Student: What is the target, and where does the antibody sit?

Tutor: It is DUF2582, a winged helix-turn-helix protein from Fusobacteriota. The site is a mostly helical surface with some adjoining loops.

Student: The target sequence is: MKYSFEMIGNNAGIIWKTLADKPKQSIVELEKETKLKRDEILLALGWLIKEDKLTYEKIGRGIKFYLK

The starting antibody Fv is: VH: QVQLVQSGGEVKKPGASVKVSCKASGYTSTGDLISWVRQAPGQGLEWMGWIYPAKGLTKYAQKVQGRVSMTIDTHTSTANMELRSLRSDDTAVYYCAKESLRIFLRSEELGEMVWGQGTTVTVSS VL: DVVMTQSPLSLPVTLGQPASISCRSSQSLNPRNGFAVLSWFQQRPGQSPRRLIYKASNRASGVPDRFSGSGSGTDFTLKISRVEAEDVGVYYCMQTLFSPSTFGGGTKVEIK

Structure prediction before any mutation:
């Protein structure tokens, strides 16, 4: 299996910590900050959404994520 | 059951470099954060930085930025912290610690925080 | 940097009596409507630190139930309900929400 429960959860943890340090990040900005691939970030964001830890806002064409 | 075993103590002169190793034994998760913390004699704890082994992503405290490198050797399950251009105020016990990134999540799965035994680095003329 | 202020700096206690240690942060350690990202550590003389409490109030595995944590936002407390001889050492609070992670200055608990 390419992605494990443990790996996705740990990536969610690093995304969470990154957003705690620098709020309001796009996926592109998260790629730069974490070195995670886009697919890894999307799975991690899904985990955080499932935990009700994220909100987002639409800024122009883009979406920025931040901790609730 | 996870243990972190650090390299032995070292005495260094100002201007030299030191590398402290931290080897994990027992079950280990490659996604756990490895943090480095030091403690000068008679003083409190000071965070130095962390490494996220899965991507080699590092974050360093500003006080040591530019002088420190944290790496992981996944072949030997060994984290390394190198501190360069040593000064007398770098004299401290250096600890590695391993913790789960899921501690920030609602999940009740605990990554136990495990500390190494400490490595004394003495910087003197 | 987030400043973590502990009080008291030194806490002499009588065996069997309660102890209370305060930690205050310069910024809230709660994300919006989330749990506080604060840990308490114990360092016995000559030993490595050991985590007692995480998320402000959760006891780590293997930690006796005489240890409890409470608080949120900027004010946190570690309590020992009945101090035992093995509880001698220095206690630190630590925040990991903001970079850099920062520790309080420590509270030395000793038996008087």
């Amino acid at each position: 299996m390419k992605y494990s429960f443990e790996m996705i959860g740990n990536n969610a943890g690093i995304i969470w910590k990154t957003l705690a340090d620098k709020p309001k990040q796009s996926i592109v900005e998260l790629e730069k900050e974490t070195k995670l691939k886009r697919d890894e970030i999307l799975l991690a964001l899904g985990w955080l959404i499932k935990e009700d830890k994220l909100t987002y806002e639409k800024i122009g064409r883009g979406i920025k994520f931040y901790l609730k | 059951q996870v243990q972190l075993v650090q390299s032995g103590g070292e005495v260094k002169k100002p201007g030299a470099s030191v590398k402290v190793s931290c080897k994990a034994s027992g079950y280990t998760s490659t996604g756990d954060l490895i943090s480095w913390v030091r403690q000068a004699p008679g003083q409190g704890l000071e965070w130095m930085g962390w490494i996220y082994p899965a991507k080699g992503l590092t974050k360093y405290a500003q006080k040591v930025q530019g002088r420190v490198s944290m790496t992981i050797d996944t072949h030997t399950s060994t984290a390394n912290m190198e501190l360069r251009s040593l000064r007398s105020d770098d004299t401290a016990v250096y600890y590695c610690a391993k913790e789960s990134l899921r501690i920030f999540l609602r999940s009740e799965e605990l990554g136990e925080m495990v500390w190494g035994q400490g490595t004394t680095v003495t910087v003197s003329s | 940097d987030v400043v973590m202020t502990q009080s008291p700096l030194s806490l002499p206690v009588t065996l069997g009596q309660p102890a209370s240690i305060s930690c205050r942060s310069s910024q809230s350690l709660n994300p919006r409507n989330g749990f506080a990202v604060l840990s308490w550590f114990q360092q016995r003389p000559g030993q490595s630190p050991r985590r007692l409490i995480y998320k402000a109030s959760n006891r780590a595995s293997g930690v006796p139930d005489r240890f409890s944590g409470s608080g949120s936002g900027t004010d946190f407390t570690l309590k020992i309900s009945r101090v035992e001889a093995e509880d001698v050492g220095v206690y630190y609070c630590m925040q990991t929400l903001f970079s850099p992670s920062t520790f309080g200055g420590g509270t030395k608990v000793e038996i008087k």

Tutor: Numbering runs sequentially along each chain, and residues without a heavy-chain or light-chain label are the target's. However plausible they seem, all structures and binding effects here are predictions, not measurements. Each mutant is compared with the parent sequence, the best design so far.

Student: What happens with heavy-chain tyrosine 52 to asparagine and leucine 105 to proline? The tyrosine, in CDR-H2, hydrogen-bonds to Asn11 and touches Ile14; the leucine, in CDR-H3, lies against Ala12 and Trp47.

Tutor: The modelled interaction gets much weaker, with no reliable placement. Lost hydrophobic contact at either position could be responsible.

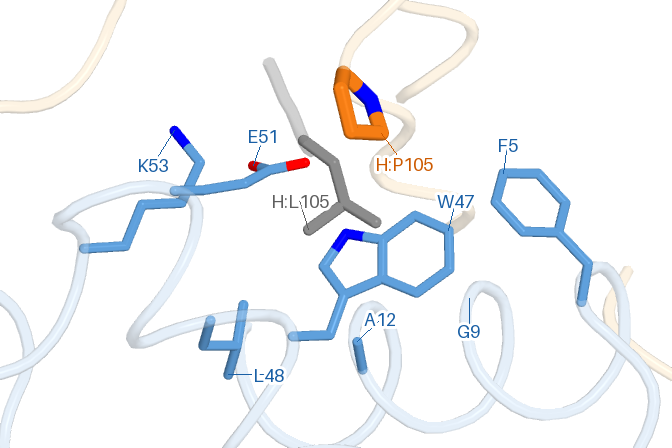
Heavy-chain leucine 105 to proline, overlaid on the parent pose near Ala12 and Trp47, with the old side chain gray, the new orange and target residues blue. Throughout, dashed lines are the polar contacts of just the one model drawn; the description keeps to bonds found in a majority of the models.

Student: Consider heavy-chain leucine 57 to arginine, with light-chain valine 37 to alanine and leucine 97 to phenylalanine. The first leucine touches Ile14 and Thr34, the valine nothing consistently, and the second leucine Trp16.

Tutor: This is a poorer predicted binder. The phenylalanine adds Ala20 and Leu67, and the alanine grazes Trp16. The arginine pairs with Glu33 but approaches positive Lys22. It also leaves Ile14, as does heavy-chain Trp50, which may outweigh the gains.

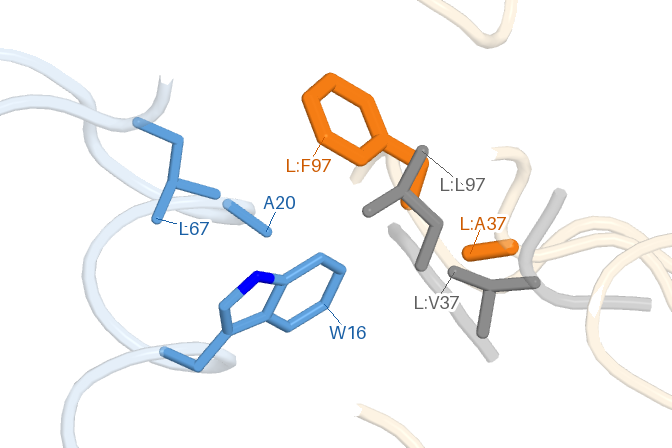
Light-chain leucine 97 to phenylalanine and valine 37 to alanine, with Trp16, Ala20 and Leu67.

Student: What about heavy-chain tyrosine 52 to asparagine with arginine 106 to glutamate? That arginine packs against Glu51 and hydrogen-bonds to it, close to like-charged Lys53.

Tutor: The pair is expected to reduce affinity. The glutamate forms a salt bridge with Lys53, but the asparagine misses Asn11 and heavy-chain Trp50 loses Ile14. Better charge matching apparently cannot compensate.

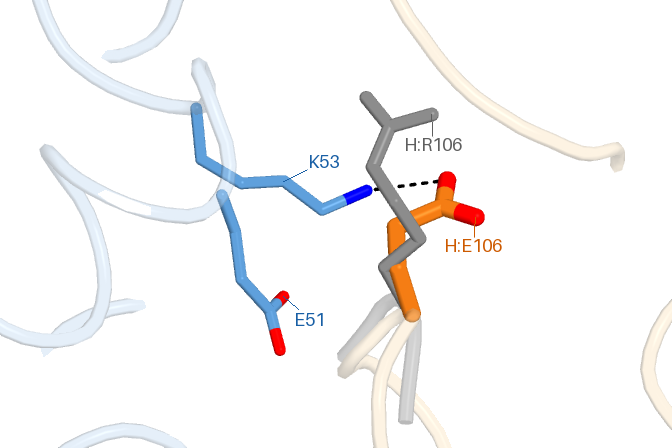
Heavy-chain arginine 106 to glutamate, with Glu51 and Lys53.

Student: And heavy-chain tyrosine 52 to glutamate, plus light-chain serine 99 to tyrosine, replacing a hydrogen-bond partner of Asp21?

Tutor: That is predicted to destabilize the complex, and the pose is uncertain. A charge may suit Ile14 less than a ring does, though either edit could contribute.

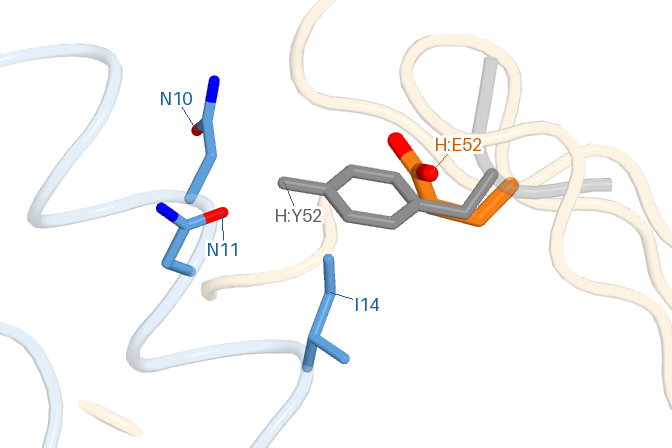
Heavy-chain tyrosine 52 to glutamate, with Asn10, Asn11 and Ile14.

Student: Suppose light-chain serine 99 to tyrosine comes with light-chain valine 37 to methionine and heavy-chain glycine 31 to glutamine. The glycine only brushes Asn10.

Tutor: The modelled interaction gets weaker. The glutamine reaches Met7 and Asn10 and the methionine Trp16, while the tyrosine forfeits the Asp21 hydrogen bond. That loss might matter, but the contacts give no clear explanation.

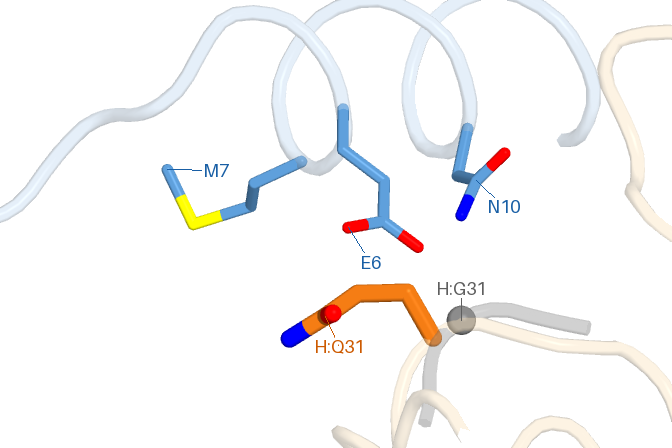
Heavy-chain glycine 31 to glutamine, with Glu6, Met7 and Asn10.

Student: How about heavy-chain arginine 102 to asparagine and arginine 106 to glutamate, with light-chain phenylalanine 98 to histidine? Heavy-chain Arg102 lies on Gly9 and hydrogen-bonds to Asn10; the phenylalanine skims Asp21.

Tutor: Together they are expected to reduce affinity. Without a dependable pose, the cause stays open.

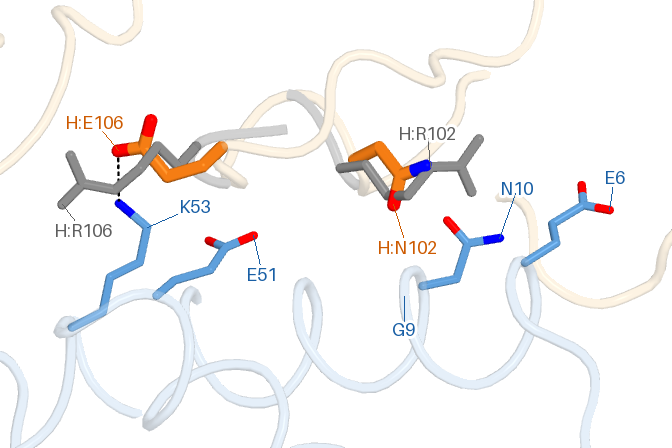
Heavy-chain arginine 102 to asparagine and arginine 106 to glutamate, with Gly9, Asn10, Glu51 and Lys53.

Student: What does heavy-chain tyrosine 52 to serine do alone, at that Asn11 and Ile14 contact?

Tutor: It makes a poorer predicted binder. Serine hardly reaches Ile14, the Asn11 bond disappears, and heavy-chain Trp50 loses Ile14 too. The ring probably supplies both packing and reach for the hydroxyl.

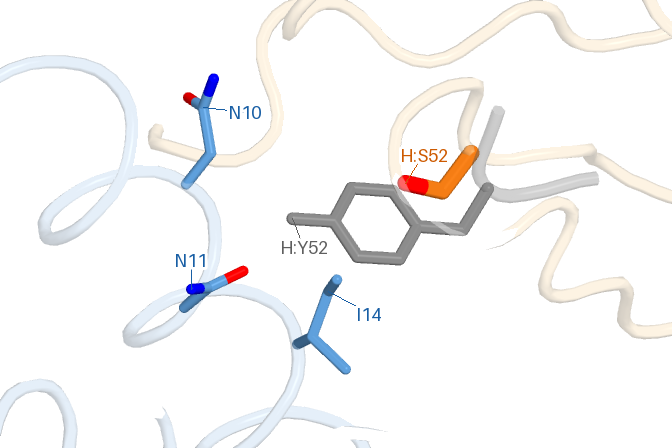
Heavy-chain tyrosine 52 to serine, with Asn10, Asn11 and Ile14.

Student: Heavy-chain Leu101, in CDR-H3, rests on Asn10, Gly13 and Ile14. What about leucine 101 to lysine?

Tutor: It is predicted to destabilize the complex greatly, leaving no trustworthy pose. Burying a charge against this uncharged helix face is probably costly.

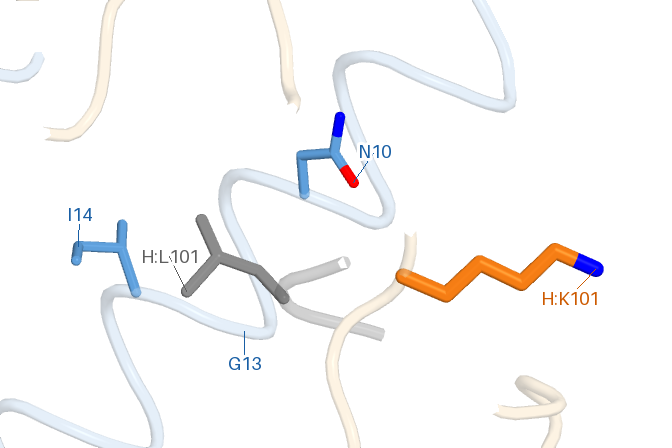
Heavy-chain leucine 101 to lysine, overlaid on the parent pose beside Asn10, Gly13 and Ile14.

Student: And heavy-chain leucine 101 to isoleucine, against the same residues?

Tutor: The modelled interaction gets stronger, and this becomes the parent sequence. Isoleucine keeps the same partners. Nearby, heavy-chain Lys59 gains a salt bridge to Asp21, while polar contacts to Asn10, Asn11 and Glu40 drop out. Its earlier branching may fit the helix better, though the contacts don't establish that.

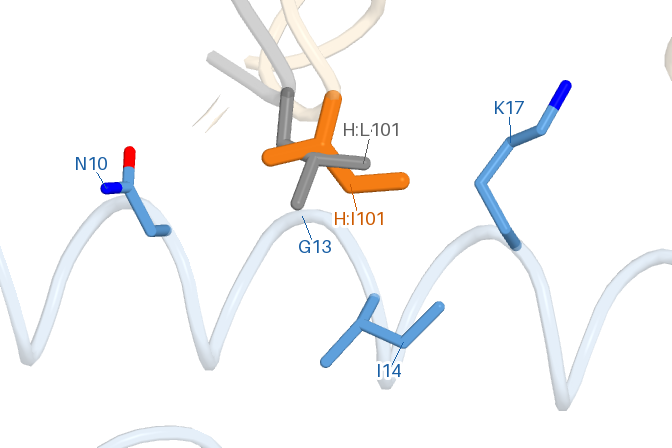
Heavy-chain leucine 101 to isoleucine, with Asn10, Gly13, Ile14 and Lys17.

Student: What if heavy-chain isoleucine 101 to leucine accompanies light-chain asparagine 33 to aspartate? The asparagine grazes Asp52 and Lys68.

Tutor: That is expected to reduce affinity. The polar contacts return, but the leucine misses Gly13 and the aspartate only brushes Lys68. This fits a preference for isoleucine, although the aspartate may contribute.

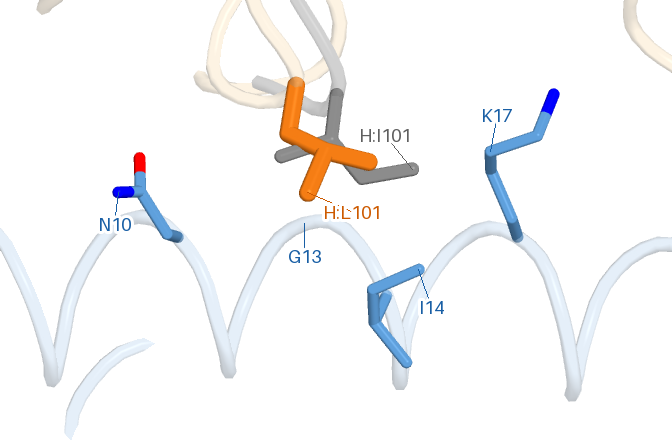
Heavy-chain isoleucine 101 to leucine, with Asn10, Gly13, Ile14 and Lys17.

Student: Take heavy-chain glycine 31 to phenylalanine and lysine 55 to asparagine. The glycine, in CDR-H1, skims Asn10; the lysine, in CDR-H2, touches Leu36.

Tutor: This is a better predicted binder, and both edits carry forward. The phenylalanine covers Met7 and Asn10, bonding to the latter through its backbone. The asparagine hydrogen-bonds to the backbone of Thr34 and Lys35. Either could help, particularly the latter, since glutamine at heavy-chain 31 makes similar contacts in a losing mutant.

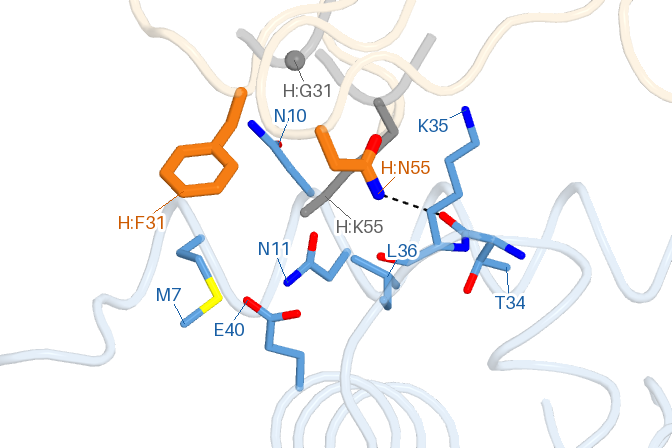
Heavy-chain glycine 31 to phenylalanine and lysine 55 to asparagine, with Met7, Asn10, Thr34 and Lys35.

Student: What about heavy-chain arginine 102 to glycine? The arginine now packs against Gly9 and Asn10, hydrogen-bonding to the latter.

Tutor: The modelled interaction gets much weaker. A backbone bond to Asn10 remains, but the packing goes, and neighbouring residues lose contacts with Trp16 and Glu51. Glycine may also loosen CDR-H3.

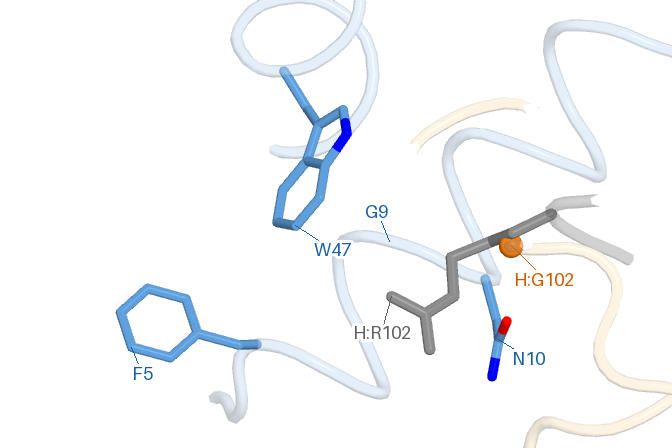
Heavy-chain arginine 102 to glycine, with Phe5, Gly9, Asn10 and Trp47.

Student: Consider heavy-chain leucine 105 to asparagine and serine 107 to tryptophan, with light-chain arginine 32 to aspartate. The leucine touches Ala12 and Trp16, the serine's backbone bonds to Glu51, and the arginine rests against Lys68.

Tutor: A large drop in affinity is expected, with no credible pose. A polar amide in the leucine's hydrophobic niche is one possible cause.

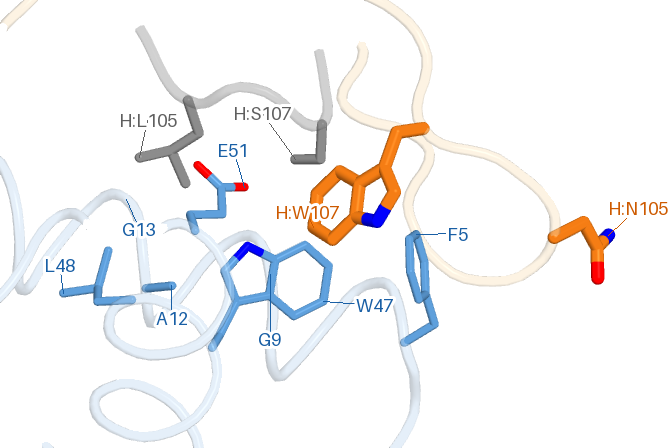
Heavy-chain leucine 105 to asparagine and serine 107 to tryptophan, overlaid on the parent pose near Ala12, Trp47 and Glu51.

Student: How about heavy-chain glutamate 112 to lysine, with light-chain phenylalanine 35 to isoleucine and serine 99 to threonine? The glutamate has no lasting contact, the phenylalanine grazes Lys53, and the serine bonds to Asp21.

Tutor: They are predicted to stabilize the complex, and all join the parent sequence. The threonine hydrogen-bonds to Lys17 instead, and heavy-chain Leu105 gains Lys53. The other new residues make no steady contact, so any effect is probably indirect. No edit can be credited alone.

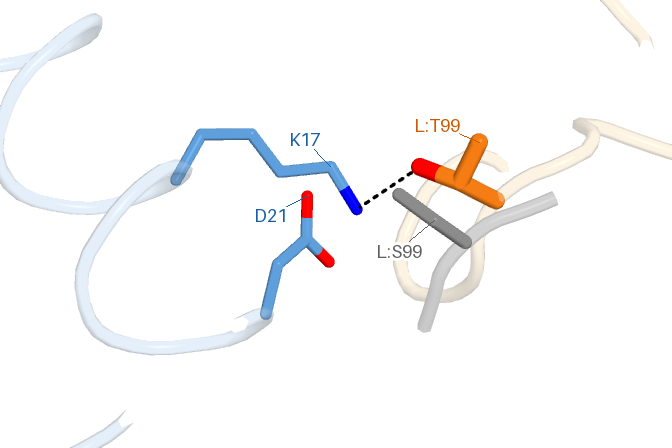
Light-chain serine 99 to threonine, with Lys17 and Asp21.

Student: And light-chain proline 31 to glutamine with arginine 32 to lysine? These CDR-L1 residues touch Trp16 and Lys68, respectively.

Tutor: The result is a far poorer predicted binder whose placement is unresolved. This mutant cannot separate the edits' effects.

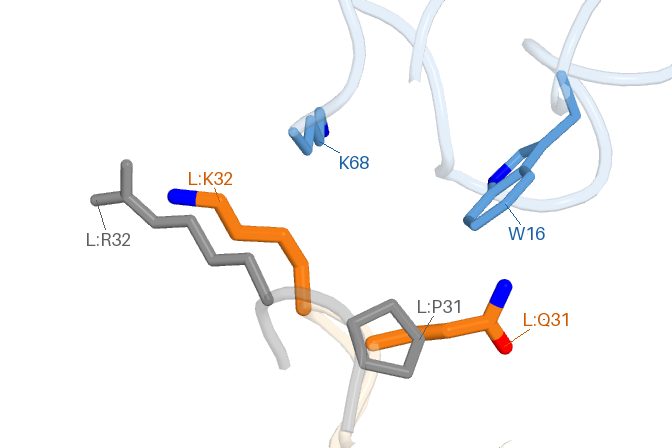
Light-chain proline 31 to glutamine and arginine 32 to lysine, overlaid on the parent pose beside Trp16 and Lys68.

Student: What about light-chain proline 31 to glutamine alone, beside Trp16?

Tutor: The modelled interaction again gets much weaker, with no reliable pose, so this edit suffices. Proline probably both packs against the indole ring and holds the loop's shape.

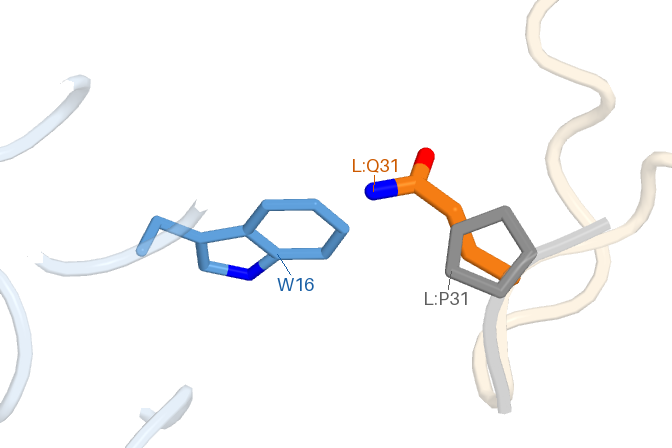
Light-chain proline 31 to glutamine, overlaid on the parent pose beside Trp16.

Student: Suppose light-chain arginine 32 to lysine, beside Lys68, accompanies heavy-chain leucine 105 to proline. The leucine now touches Ala12, Gly13, Trp16, Trp47 and Lys53.

Tutor: That is predicted to destabilize the complex. The lysine keeps Lys68, but the proline makes no steady contact and neighbouring CDR-H3 contacts shift. Vacating the hydrophobic niche is the likelier cause.

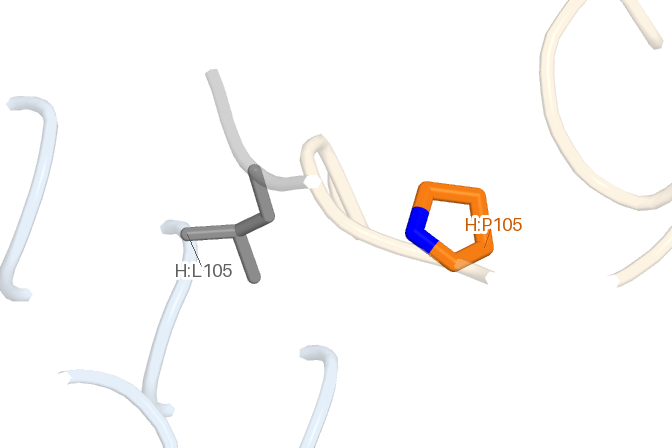
Heavy-chain leucine 105 to proline, with the old binder overlaid on the new pose and no target residue close enough to draw.

Student: What about heavy-chain leucine 57 to asparagine and light-chain leucine 97 to glutamate? The first touches Ile14 and Thr34; the second touches Trp16 and bonds through its backbone to Lys17.

Tutor: They are expected to reduce affinity sharply, and no convincing pose emerges. Both put polar groups against hydrophobic partners, so either could be responsible.

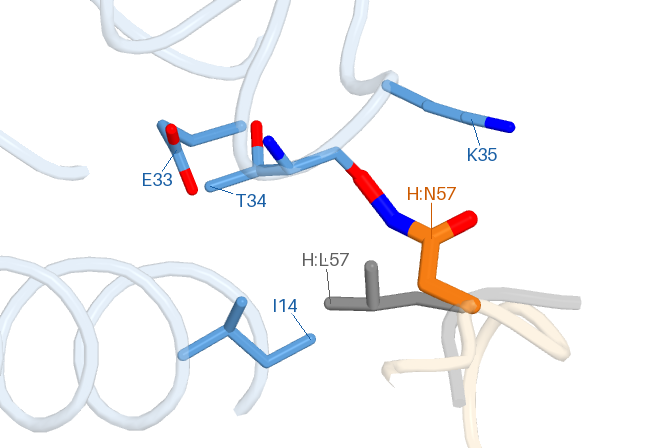
Heavy-chain leucine 57 to asparagine, with Ile14, Glu33, Thr34 and Lys35.

Student: Which design is best overall?

Tutor: The one carrying heavy-chain Phe31, Asn55, Ile101 and Lys112, with light-chain Ile35 and Thr99. It is a far better predicted binder than the start, with a confidently modelled interface.

Its sequence is: VH: QVQLVQSGGEVKKPGASVKVSCKASGYTSTFDLISWVRQAPGQGLEWMGWIYPANGLTKYAQKVQGRVSMTIDTHTSTANMELRSLRSDDTAVYYCAKESIRIFLRSEELGKMVWGQGTTVTVSS VL: DVVMTQSPLSLPVTLGQPASISCRSSQSLNPRNGIAVLSWFQQRPGQSPRRLIYKASNRASGVPDRFSGSGSGTDFTLKISRVEAEDVGVYYCMQTLFTPSTFGGGTKVEIK

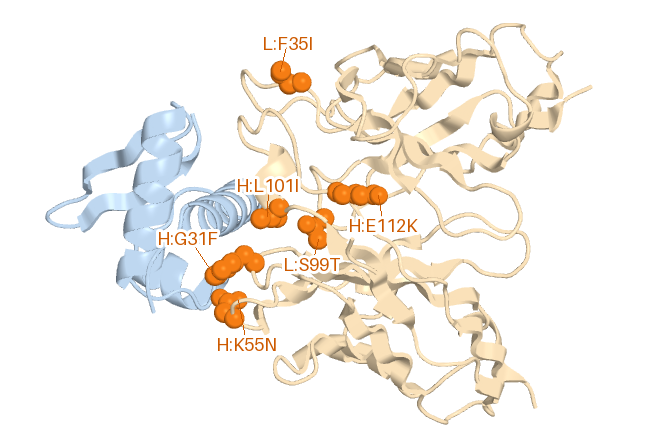
The whole final complex, target pale blue and binder pale orange, with side chains that differ from the start as orange spheres.

Student: So what does this target want?

Tutor: The predictions favor close packing along the helix from Gly9 to Lys17. Single edits support heavy-chain isoleucine at 101, tyrosine at 52 and arginine at 102, plus light-chain proline at 31 against Trp16. Combined edits suggest keeping leucines at heavy-chain 57 and 105 and light-chain 97. Around the edges, the favored design has an aromatic ring at heavy-chain 31 and small hydrogen-bonding side chains at heavy-chain 55 and light-chain 99, though their separate contributions are unknown.

The predictions argue against placing charge at heavy-chain 101, shrinking heavy-chain 52 or 102, replacing light-chain Pro31 with glutamine, or giving up hydrophobic packing for a peripheral salt bridge.